# Editing a nanobody against an Amnibacterium homeodomain-like domain-containing protein

The target is a homeodomain-like domain-containing protein from Amnibacterium, or possibly one domain of it.

Target sequence: MSEGTERKRFERGVEALRQIPDPLRRLDAVRAAREELESLEAEAVRSARSEGATWKAIGALYGLSKQGAQQRFRASGVVREDG

Starting nanobody, numbered sequentially along the chain: QVQLVESGGGLVQPGGSLRLSCAASGSTYVLVARGWYRQAPGKQRELVAHITSSGRTYYADSVKGRFTISRDNAKNTVYLQMNSLKPEDTAVYYCNELDLLLAIAGETNPEFVDSWGQGTQVTVSS

The two are predicted to dock like this:
Amino acid sequence: MSEGTERKRFERGVEALRQIPDPLRRLDAVRAAREELESLEAEAVRSARSEGATWKAIGALYGLSKQGAQQRFRASGVVREDG
Amino acid sequence: QVQLVESGGGLVQPGGSLRLSCAASGSTYVLVARGWYRQAPGKQRELVAHITSSGRTYYADSVKGRFTISRDNAKNTVYLQMNSLKPEDTAVYYCNELDLLLAIAGETNPEFVDSWGQGTQVTVSS
């Protein structure tokens, strides 16, 4: 368990994407990678919420208000209606 | 470290079906795809299929249309449904994790796999 090891693995992956020779294939791979990271972001928000994190605390990570954070994650299906 | 446990292997006649399962626990890196490689006697380990957390899949040409990989995120388990099995599918099947971005980039070389299961034998024989 090492932060340096995880960073090197991530950097290796980014370099592999950069090395895709065909520009359209490279774009598609980068697009797919973005979609996977967006899925992981939503999953991380769900986990934080389940462990008691407030929308205010989540919003602070993004420079958003409580309502801004709720709006940002509404389309991903993460937001439950409070109340 | 992730621990990967395969199950579902066995002996089956040509044309038969098997379903492999791979349960994961103890993972420390979240940016991975999971799947299977296989190794036939005298051959190198080769990619069969992998799936990302969002459900994006890849299949080796030799199994496309016959094998289906799927996942159950609640059980942290991936499945390989193997239909229309042939003698050439006989191999030890290894569950694995491959870095997500390598998987998306199309890397299939087993030297880049960081975590392997112990393997489950699939034998297709009349």

All structures and binding changes here are computed predictions, not laboratory measurements.

## L102F

If you make L102F in this binder, predicted binding to the target goes down. Leu102, in the binder's CDR3 loop, rests against target Arg12. Phenylalanine keeps that contact and extends to Gly13 and Ala16, so the contacts do not explain the loss. The starting sequence remains the working design.

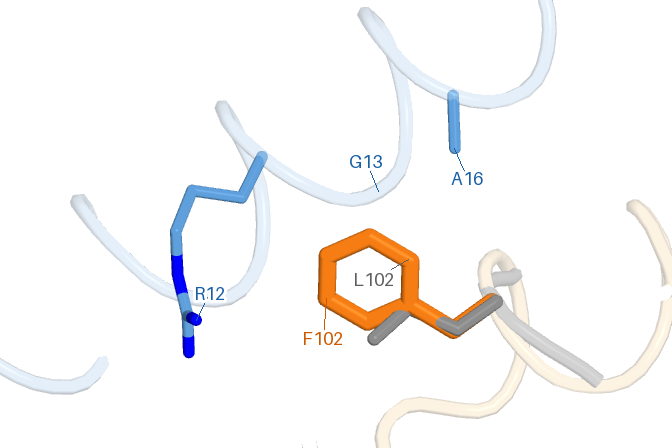
L102F beside target Arg12, Gly13 and Ala16, with the old side chain gray, the new one orange and target residues blue. Throughout, dashed lines are the polar contacts of just the one model drawn; only those that persist from model to model count as bonds in the text.

## S53Y, R56I and A105P

S53Y, R56I and A105P, applied together, yield a looser predicted binder. In CDR2, Ser53 only grazes target Glu36 and Leu40, whereas tyrosine lies against Ser39 and Leu40. Binder Arg56 touches target Ala32 near the like-charged Arg31, while isoleucine merely brushes Glu36. In CDR3, proline at 105 keeps target Leu17 and trades Ala16 for Ile20. Lost contact at 56 or a stiffer loop could be responsible, and all three edits are dropped.

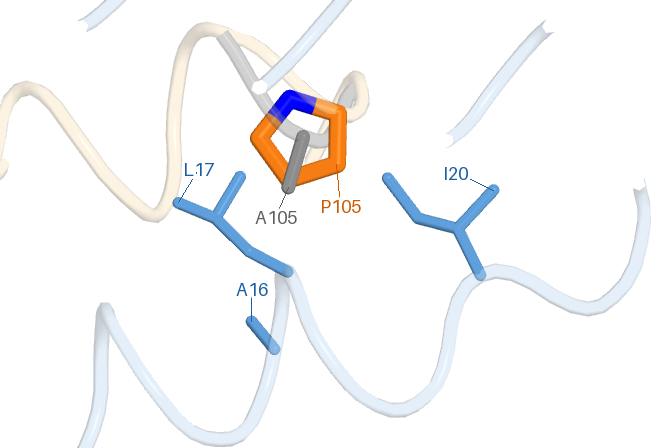
A105P with target Ala16, Leu17 and Ile20.

## D99N

The model estimates that D99N boosts binding. Asp99, in CDR3, forms salt bridges with target Arg9 and Arg12. Asparagine gives these up, stays against Arg9 and hydrogen-bonds to its backbone, while binder Tyr29 gains contact with target Met1.

Unlike a charged carboxylate, an amide can donate a hydrogen bond to a backbone carbonyl, and it costs less to remove from water. That may be why it suits this spot despite the nearby arginines. D99N enters the working design.

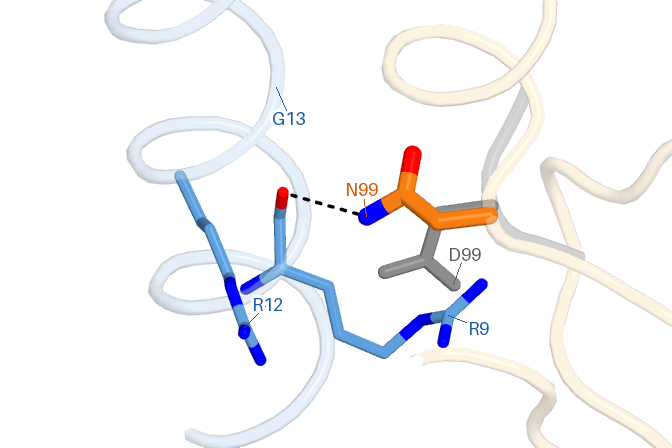
D99N with target Arg9, Arg12 and Gly13.

## T52S, S53R, L101F and L102F

When T52S, S53R, L101F and L102F are introduced into the working design, predicted binding improves. In CDR2, Ser52 preserves threonine's hydrogen bond to target Glu36, and Arg53 reaches Glu43 to form a salt bridge that serine could not make.

In CDR3, Leu101 covers target Phe10, Gly13 and Val14, and phenylalanine adds Leu17, Ala33 and Leu37. Glycine has no side chain, so it plausibly leaves room for a ring on this hydrophobic helical surface. Phe102 settles against target Arg12, Gly13 and Ala16, which leucine only skims in the working design.

All four edits are carried forward, though none can be credited individually. L102F was unfavorable alone, so either its surroundings now suit it or the other edits outweigh it.

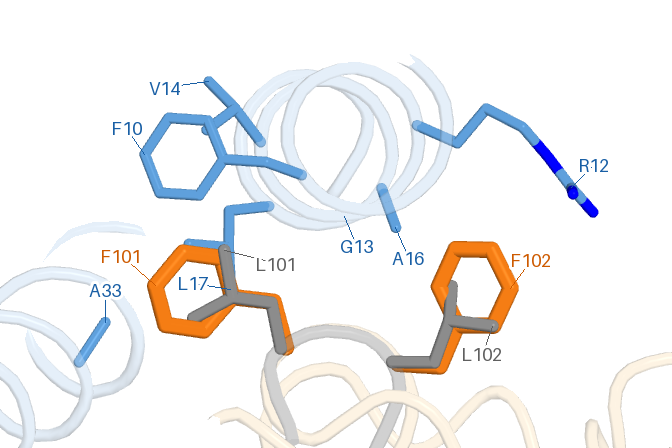
L101F and L102F with target Phe10, Arg12, Gly13, Val14, Ala16, Leu17 and Ala33.

## Y29P, F101S and F102K

Y29P, F101S and F102K make the nanobody a far worse predicted binder. The model cannot place this mutant reliably, so only the old contacts are informative. Tyr29, in CDR1, lies against target Glu6 and Arg9, and the two CDR3 phenylalanines cover the hydrophobic patch around target Gly13. Removing three aromatic rings probably takes away much of the buried surface, and the edits are discarded.

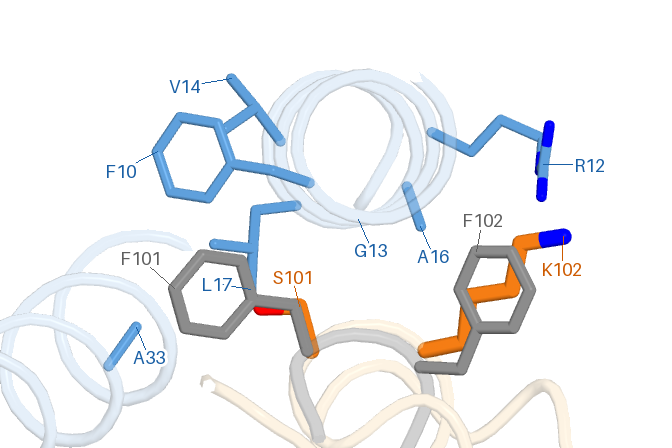
F101S and F102K with target Phe10, Arg12, Gly13, Val14, Ala16, Leu17 and Ala33.

## V32D

The V32D mutant is expected to bind about as well as the working design. Val32, in CDR1, hardly reaches target Arg9, and aspartate makes no consistent contact. Binder Arg56 also slips off target Ala32. Position 32 seems too peripheral for the new charge to matter, and the working design keeps valine.

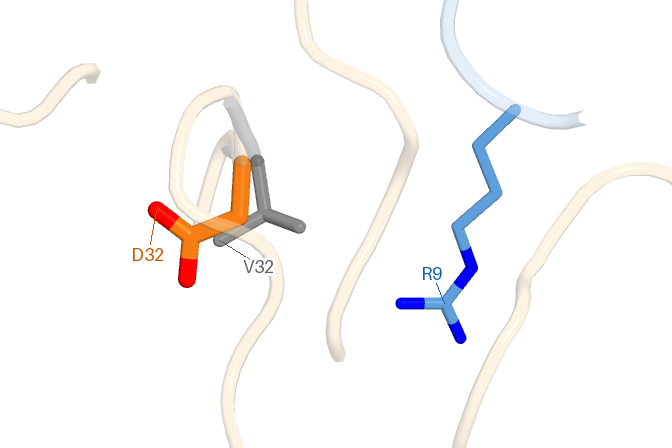
V32D with target Arg9.

## Y29R

If you make Y29R, predicted binding falls sharply. Binder Tyr29 rests against target Glu6 and Arg9. Arginine forms a salt bridge with Glu6 and still touches Arg9, but brings a positive charge close to it. Losing tyrosine's particular fit probably costs more than the bridge returns, and repulsion may add to the cost. Tyrosine stays.

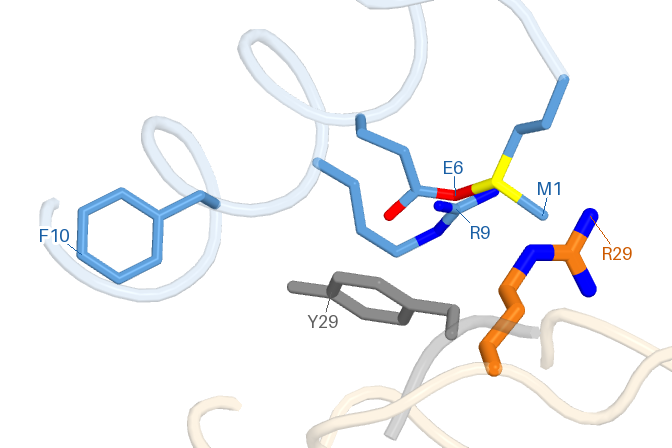
Y29R with target Met1, Glu6, Arg9 and Phe10.

## T28E

T28E yields a predicted binder roughly equivalent to the working design. Threonine and glutamate at this CDR1 position both just brush target Glu6, and binder Arg56 again loses target Ala32. So marginal a contact apparently tolerates even a like charge. The edit is not kept.

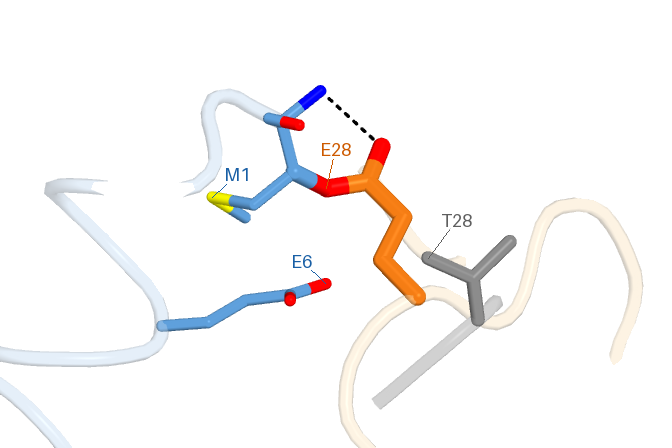
T28E with target Met1 and Glu6.

## L31F, V32L, R56T and F102L

The model estimates that L31F, V32L, R56T and F102L greatly diminish binding. In CDR1, Phe31 meets the same target residues as leucine (Phe10, Leu37 and Leu40), and Leu32 finds no lasting partner. In the working design, Arg56 forms salt bridges with target Glu35 and Glu36, which threonine replaces with a hydrogen bond to Glu36. Leu102 loses target Ala16, and binder Ala105 loses Ile20. Weaker charge pairing and reduced packing may both contribute, and the set is rejected.

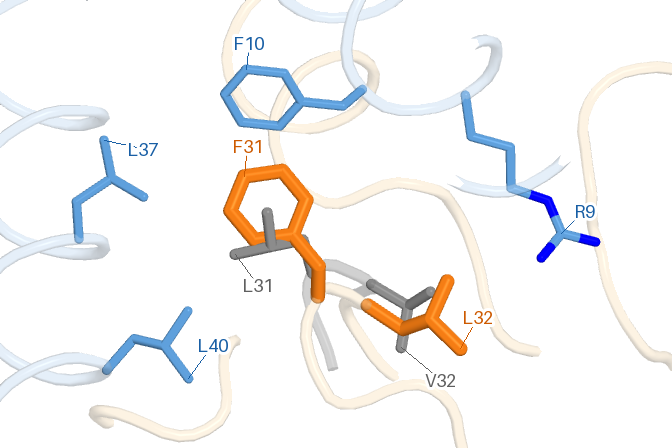
L31F and V32L with target Arg9, Phe10, Leu37 and Leu40.

## Y29I, L31I, F102D and D114S

When Y29I, L31I, F102D and D114S are introduced, predicted binding is severely weakened. Ile29 makes only glancing contact with target Glu6 and Arg9. Ile31 keeps Phe10 but loses Leu37 and Leu40, perhaps because it branches closer to the backbone than leucine. Asp102 scarcely meets the surface the ring covered, and Ser114, in CDR3, gives up aspartate's salt bridge with target Arg9. Every edit thins the interface, so none can be singled out, and none is kept.

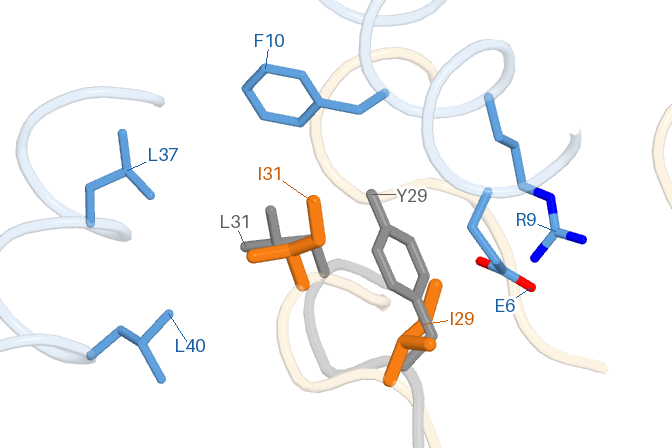
L31I and Y29I with target Glu6, Arg9, Phe10, Leu37 and Leu40.

## R56H, F101M and F102Y

R56H, F101M and F102Y make the nanobody a worse predicted binder. His56 hydrogen-bonds to target Glu36 but lacks arginine's salt bridges. Met101 retains target Phe10, Gly13 and Leu17 while losing Val14, Ala33 and Leu37, which suggests that a slender chain fills this patch less well than a ring. Tyr102 reproduces phenylalanine's contacts. The working design is unchanged.

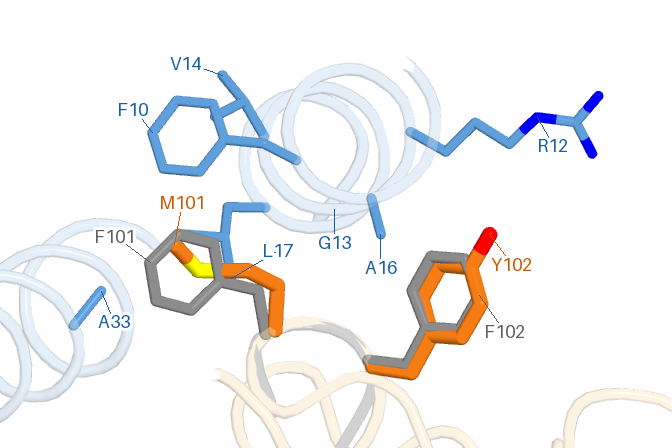
F101M and F102Y with target Phe10, Arg12, Gly13, Val14, Ala16, Leu17 and Ala33.

## Y29L, R56L and L100E

The mutant with Y29L, R56L and L100E is expected to bind much less tightly than the working design. Leu29 keeps target Arg9 but loses Glu6, and Leu56 cannot form salt bridges. In CDR3, Leu100 lies against target Glu36, so glutamate here puts two negative charges together. New hydrogen bonds from the backbones of binder Val30 and Ser54, to target Arg9 and Glu36 respectively, apparently do not compensate. The edits are dropped.

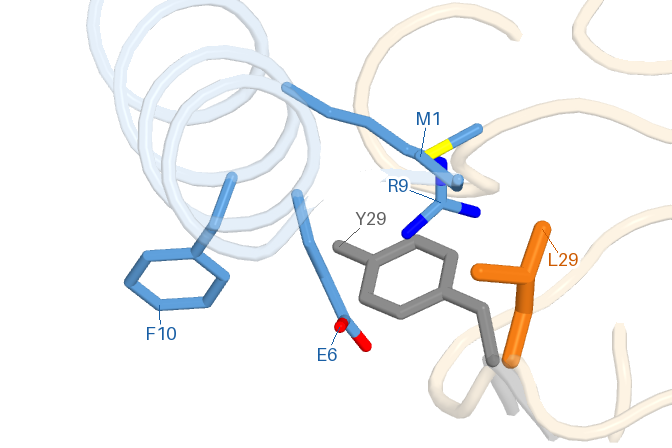
Y29L with target Met1, Glu6, Arg9 and Phe10.

## V30T, L31M, F102L and E107D

If you make V30T, L31M, F102L and E107D, predicted binding goes down. In CDR1, Thr30 keeps valine's contact with target Leu40, while Met31 holds Leu40 but loses Phe10 and Leu37. In CDR3, Leu102 loses target Ala16, and Asp107 gives up glutamate's faint contact with it. Binder Ala105 gains target Leu17, but the reduced packing at 31 and 102 may matter more. Nothing is carried forward.

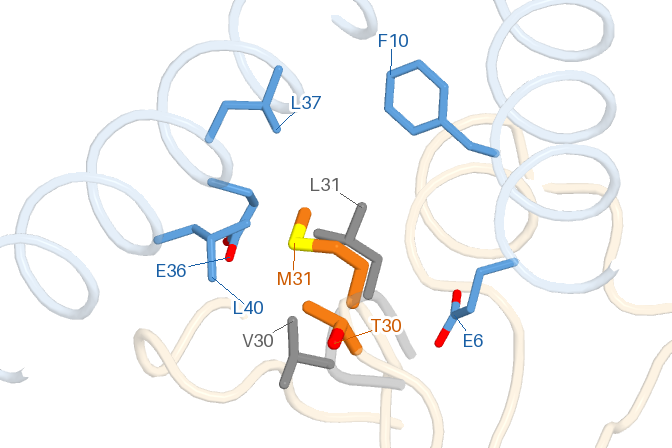
L31M and V30T with target Glu6, Phe10, Glu36, Leu37 and Leu40.

## Y29M, L31A, L100I and F101I

Y29M, L31A, L100I and F101I together yield a far looser predicted binder, with no dependable docking arrangement. The original residues touch target Glu6, Arg9, Glu36 and the hydrophobic surface around Phe10. All the replacements are nonpolar, so size and shape seem to matter as well as hydrophobicity. The working design stands.

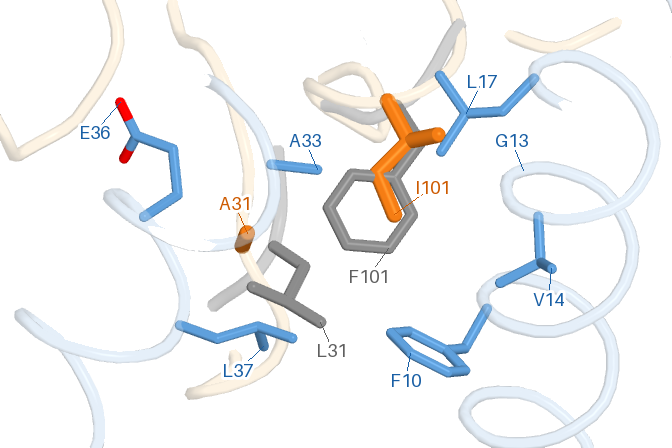
F101I and L31A with target Phe10, Gly13, Val14, Leu17, Ala33, Glu36 and Leu37.

## V32D, I104L and E107L

The model estimates that V32D, I104L and E107L boost binding. Asp32 again has no stable partner. In CDR3, Ile104 touches target Leu17, Ala29, Ala32 and Ala33, whereas leucine keeps only Ala32 and Ala33. Leu107, like glutamate, just grazes Ala16. Elsewhere, the backbones of binder Arg53 and Ser54 gain hydrogen bonds to target Glu36, while Arg56 loses its bridge to Glu36 and Phe101 loses Leu37.

The contacts at the edited positions do not explain the gain, which may reflect a small reseating of the loops. V32D made little difference alone, pointing tentatively to the CDR3 edits or to the combination. All three join the working design.

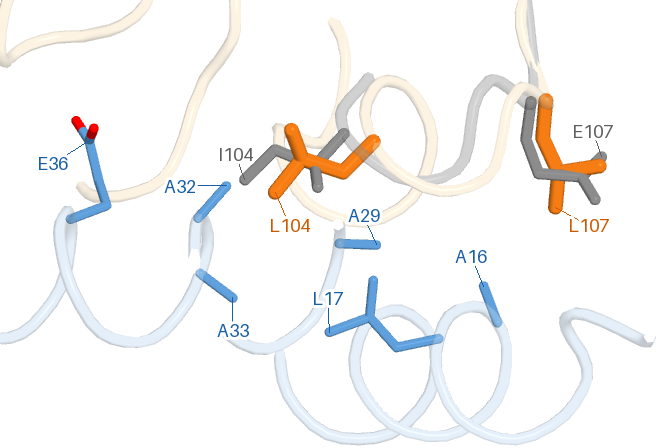
I104L and E107L with target Ala16, Leu17, Ala29, Ala32, Ala33 and Glu36.

## Y29G, F101N, F102W and A105L

When Y29G, F101N, F102W and A105L are introduced, predicted binding is greatly weakened, and the model settles on no trustworthy complex. In the working design, Tyr29 now also hydrogen-bonds to the backbone of target Phe10, which a glycine lacking any side chain cannot reproduce in the same way. Asn101 puts a polar group where a ring met hydrophobic residues. Trp102 and Leu105 add bulk near target Ala16 and might crowd it. The set is discarded.

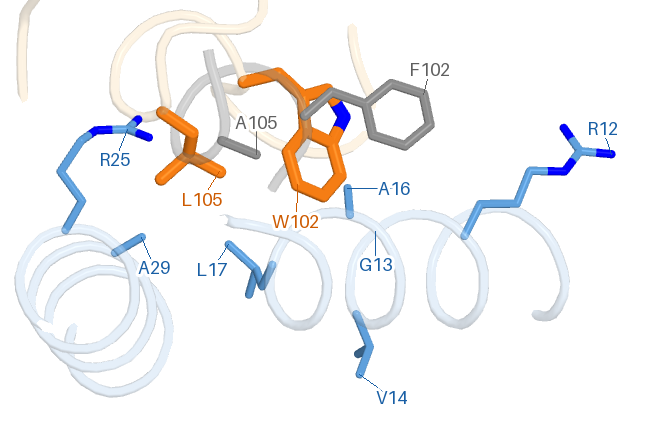
A105L and F102W, laid onto the working design's pose, with target Arg12, Gly13, Val14, Ala16, Leu17, Arg25 and Ala29.

## Y29R, N99D and L107I

Y29R, N99D and L107I make the nanobody a far worse predicted binder. Arg29 loses tyrosine's contacts and sits near the like-charged target Arg9. Asp99 loses the hydrogen bond to the Arg9 backbone without recovering its original salt bridges. Ile107 sits more firmly against target Ala16, while binder Arg53 loses its backbone bond to Glu36. The result agrees with the earlier single edits at 29 and 99, and the mutant is rejected.

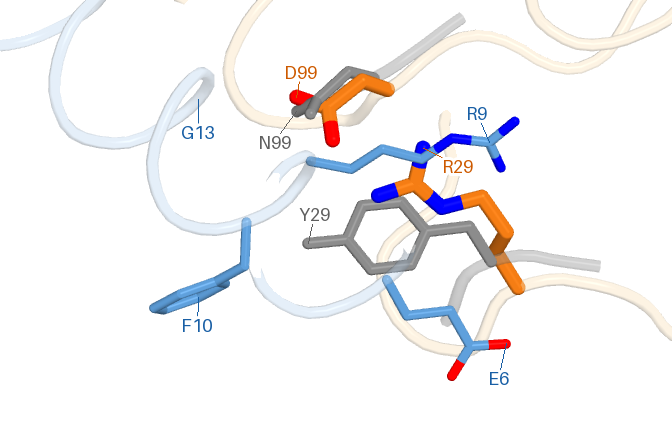
Y29R and N99D with target Glu6, Arg9, Phe10 and Gly13.

## Y29F

The Y29F mutant is expected to bind less tightly than the working design. Phenylalanine still lies against target Glu6 and Arg9, but the hydrogen bond to the Phe10 backbone disappears, as does binder Arg53's backbone bond to Glu36. Only a hydroxyl has been removed, so that group probably helps anchor CDR1. The loss is milder than with arginine, suggesting that the ring contributes too. Tyrosine is retained.

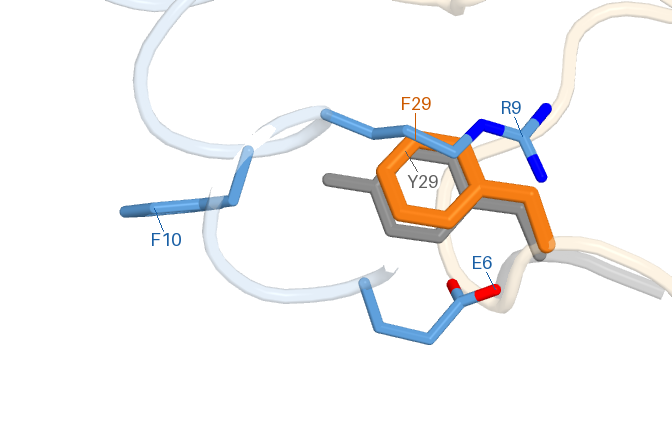
Y29F with target Glu6, Arg9 and Phe10.

## The resulting design and the target's preferences

The best design carries V32D, T52S, S53R, D99N, L101F, L102F, I104L and E107L. It is predicted to bind far better than the starting nanobody, with a confidently modelled interface.

Final sequence: QVQLVESGGGLVQPGGSLRLSCAASGSTYVLDARGWYRQAPGKQRELVAHISRSGRTYYADSVKGRFTISRDNAKNTVYLQMNSLKPEDTAVYYCNELNLFFALAGLTNPEFVDSWGQGTQVTVSS

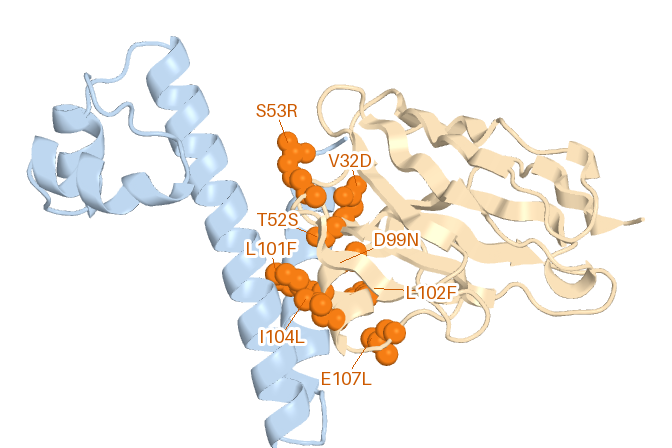
The whole final complex, with the target pale blue, the binder pale orange and side chains that differ from the start as orange spheres.

The predictions favor close hydrophobic coverage of the target's helices. Binder Phe101 spans target Phe10, Gly13, Val14, Leu17 and Ala33, and Leu31 meets Phe10, Leu37 and Leu40. Binder Phe102, Leu104 and Ala105 extend the coverage toward target Ala16, Ile20 and Ala32. Most of this evidence comes from combined edits, and Phe102 gains only in company.

Around target Arg9, single edits give the clearest guidance: tyrosine at binder position 29, with both ring and hydroxyl, and a neutral asparagine at 99 for backbone hydrogen bonding. Binder Glu97 and Asp114 supply the salt bridges to Arg9. Along the target's acidic stretch, the favored design offers Glu36 hydrogen bonds from Ser52, Ser54 and the CDR2 backbone, with a nonpolar Leu100 alongside, and pairs Arg53 with Glu43 and Arg56 with Glu35.

Binder positions 28 and 32 tolerate acidic side chains. The predictions discourage replacing Tyr29 and, less directly, shrinking or polarizing position 101, reshaping Leu31, removing Arg56 or placing a negative charge against target Glu36.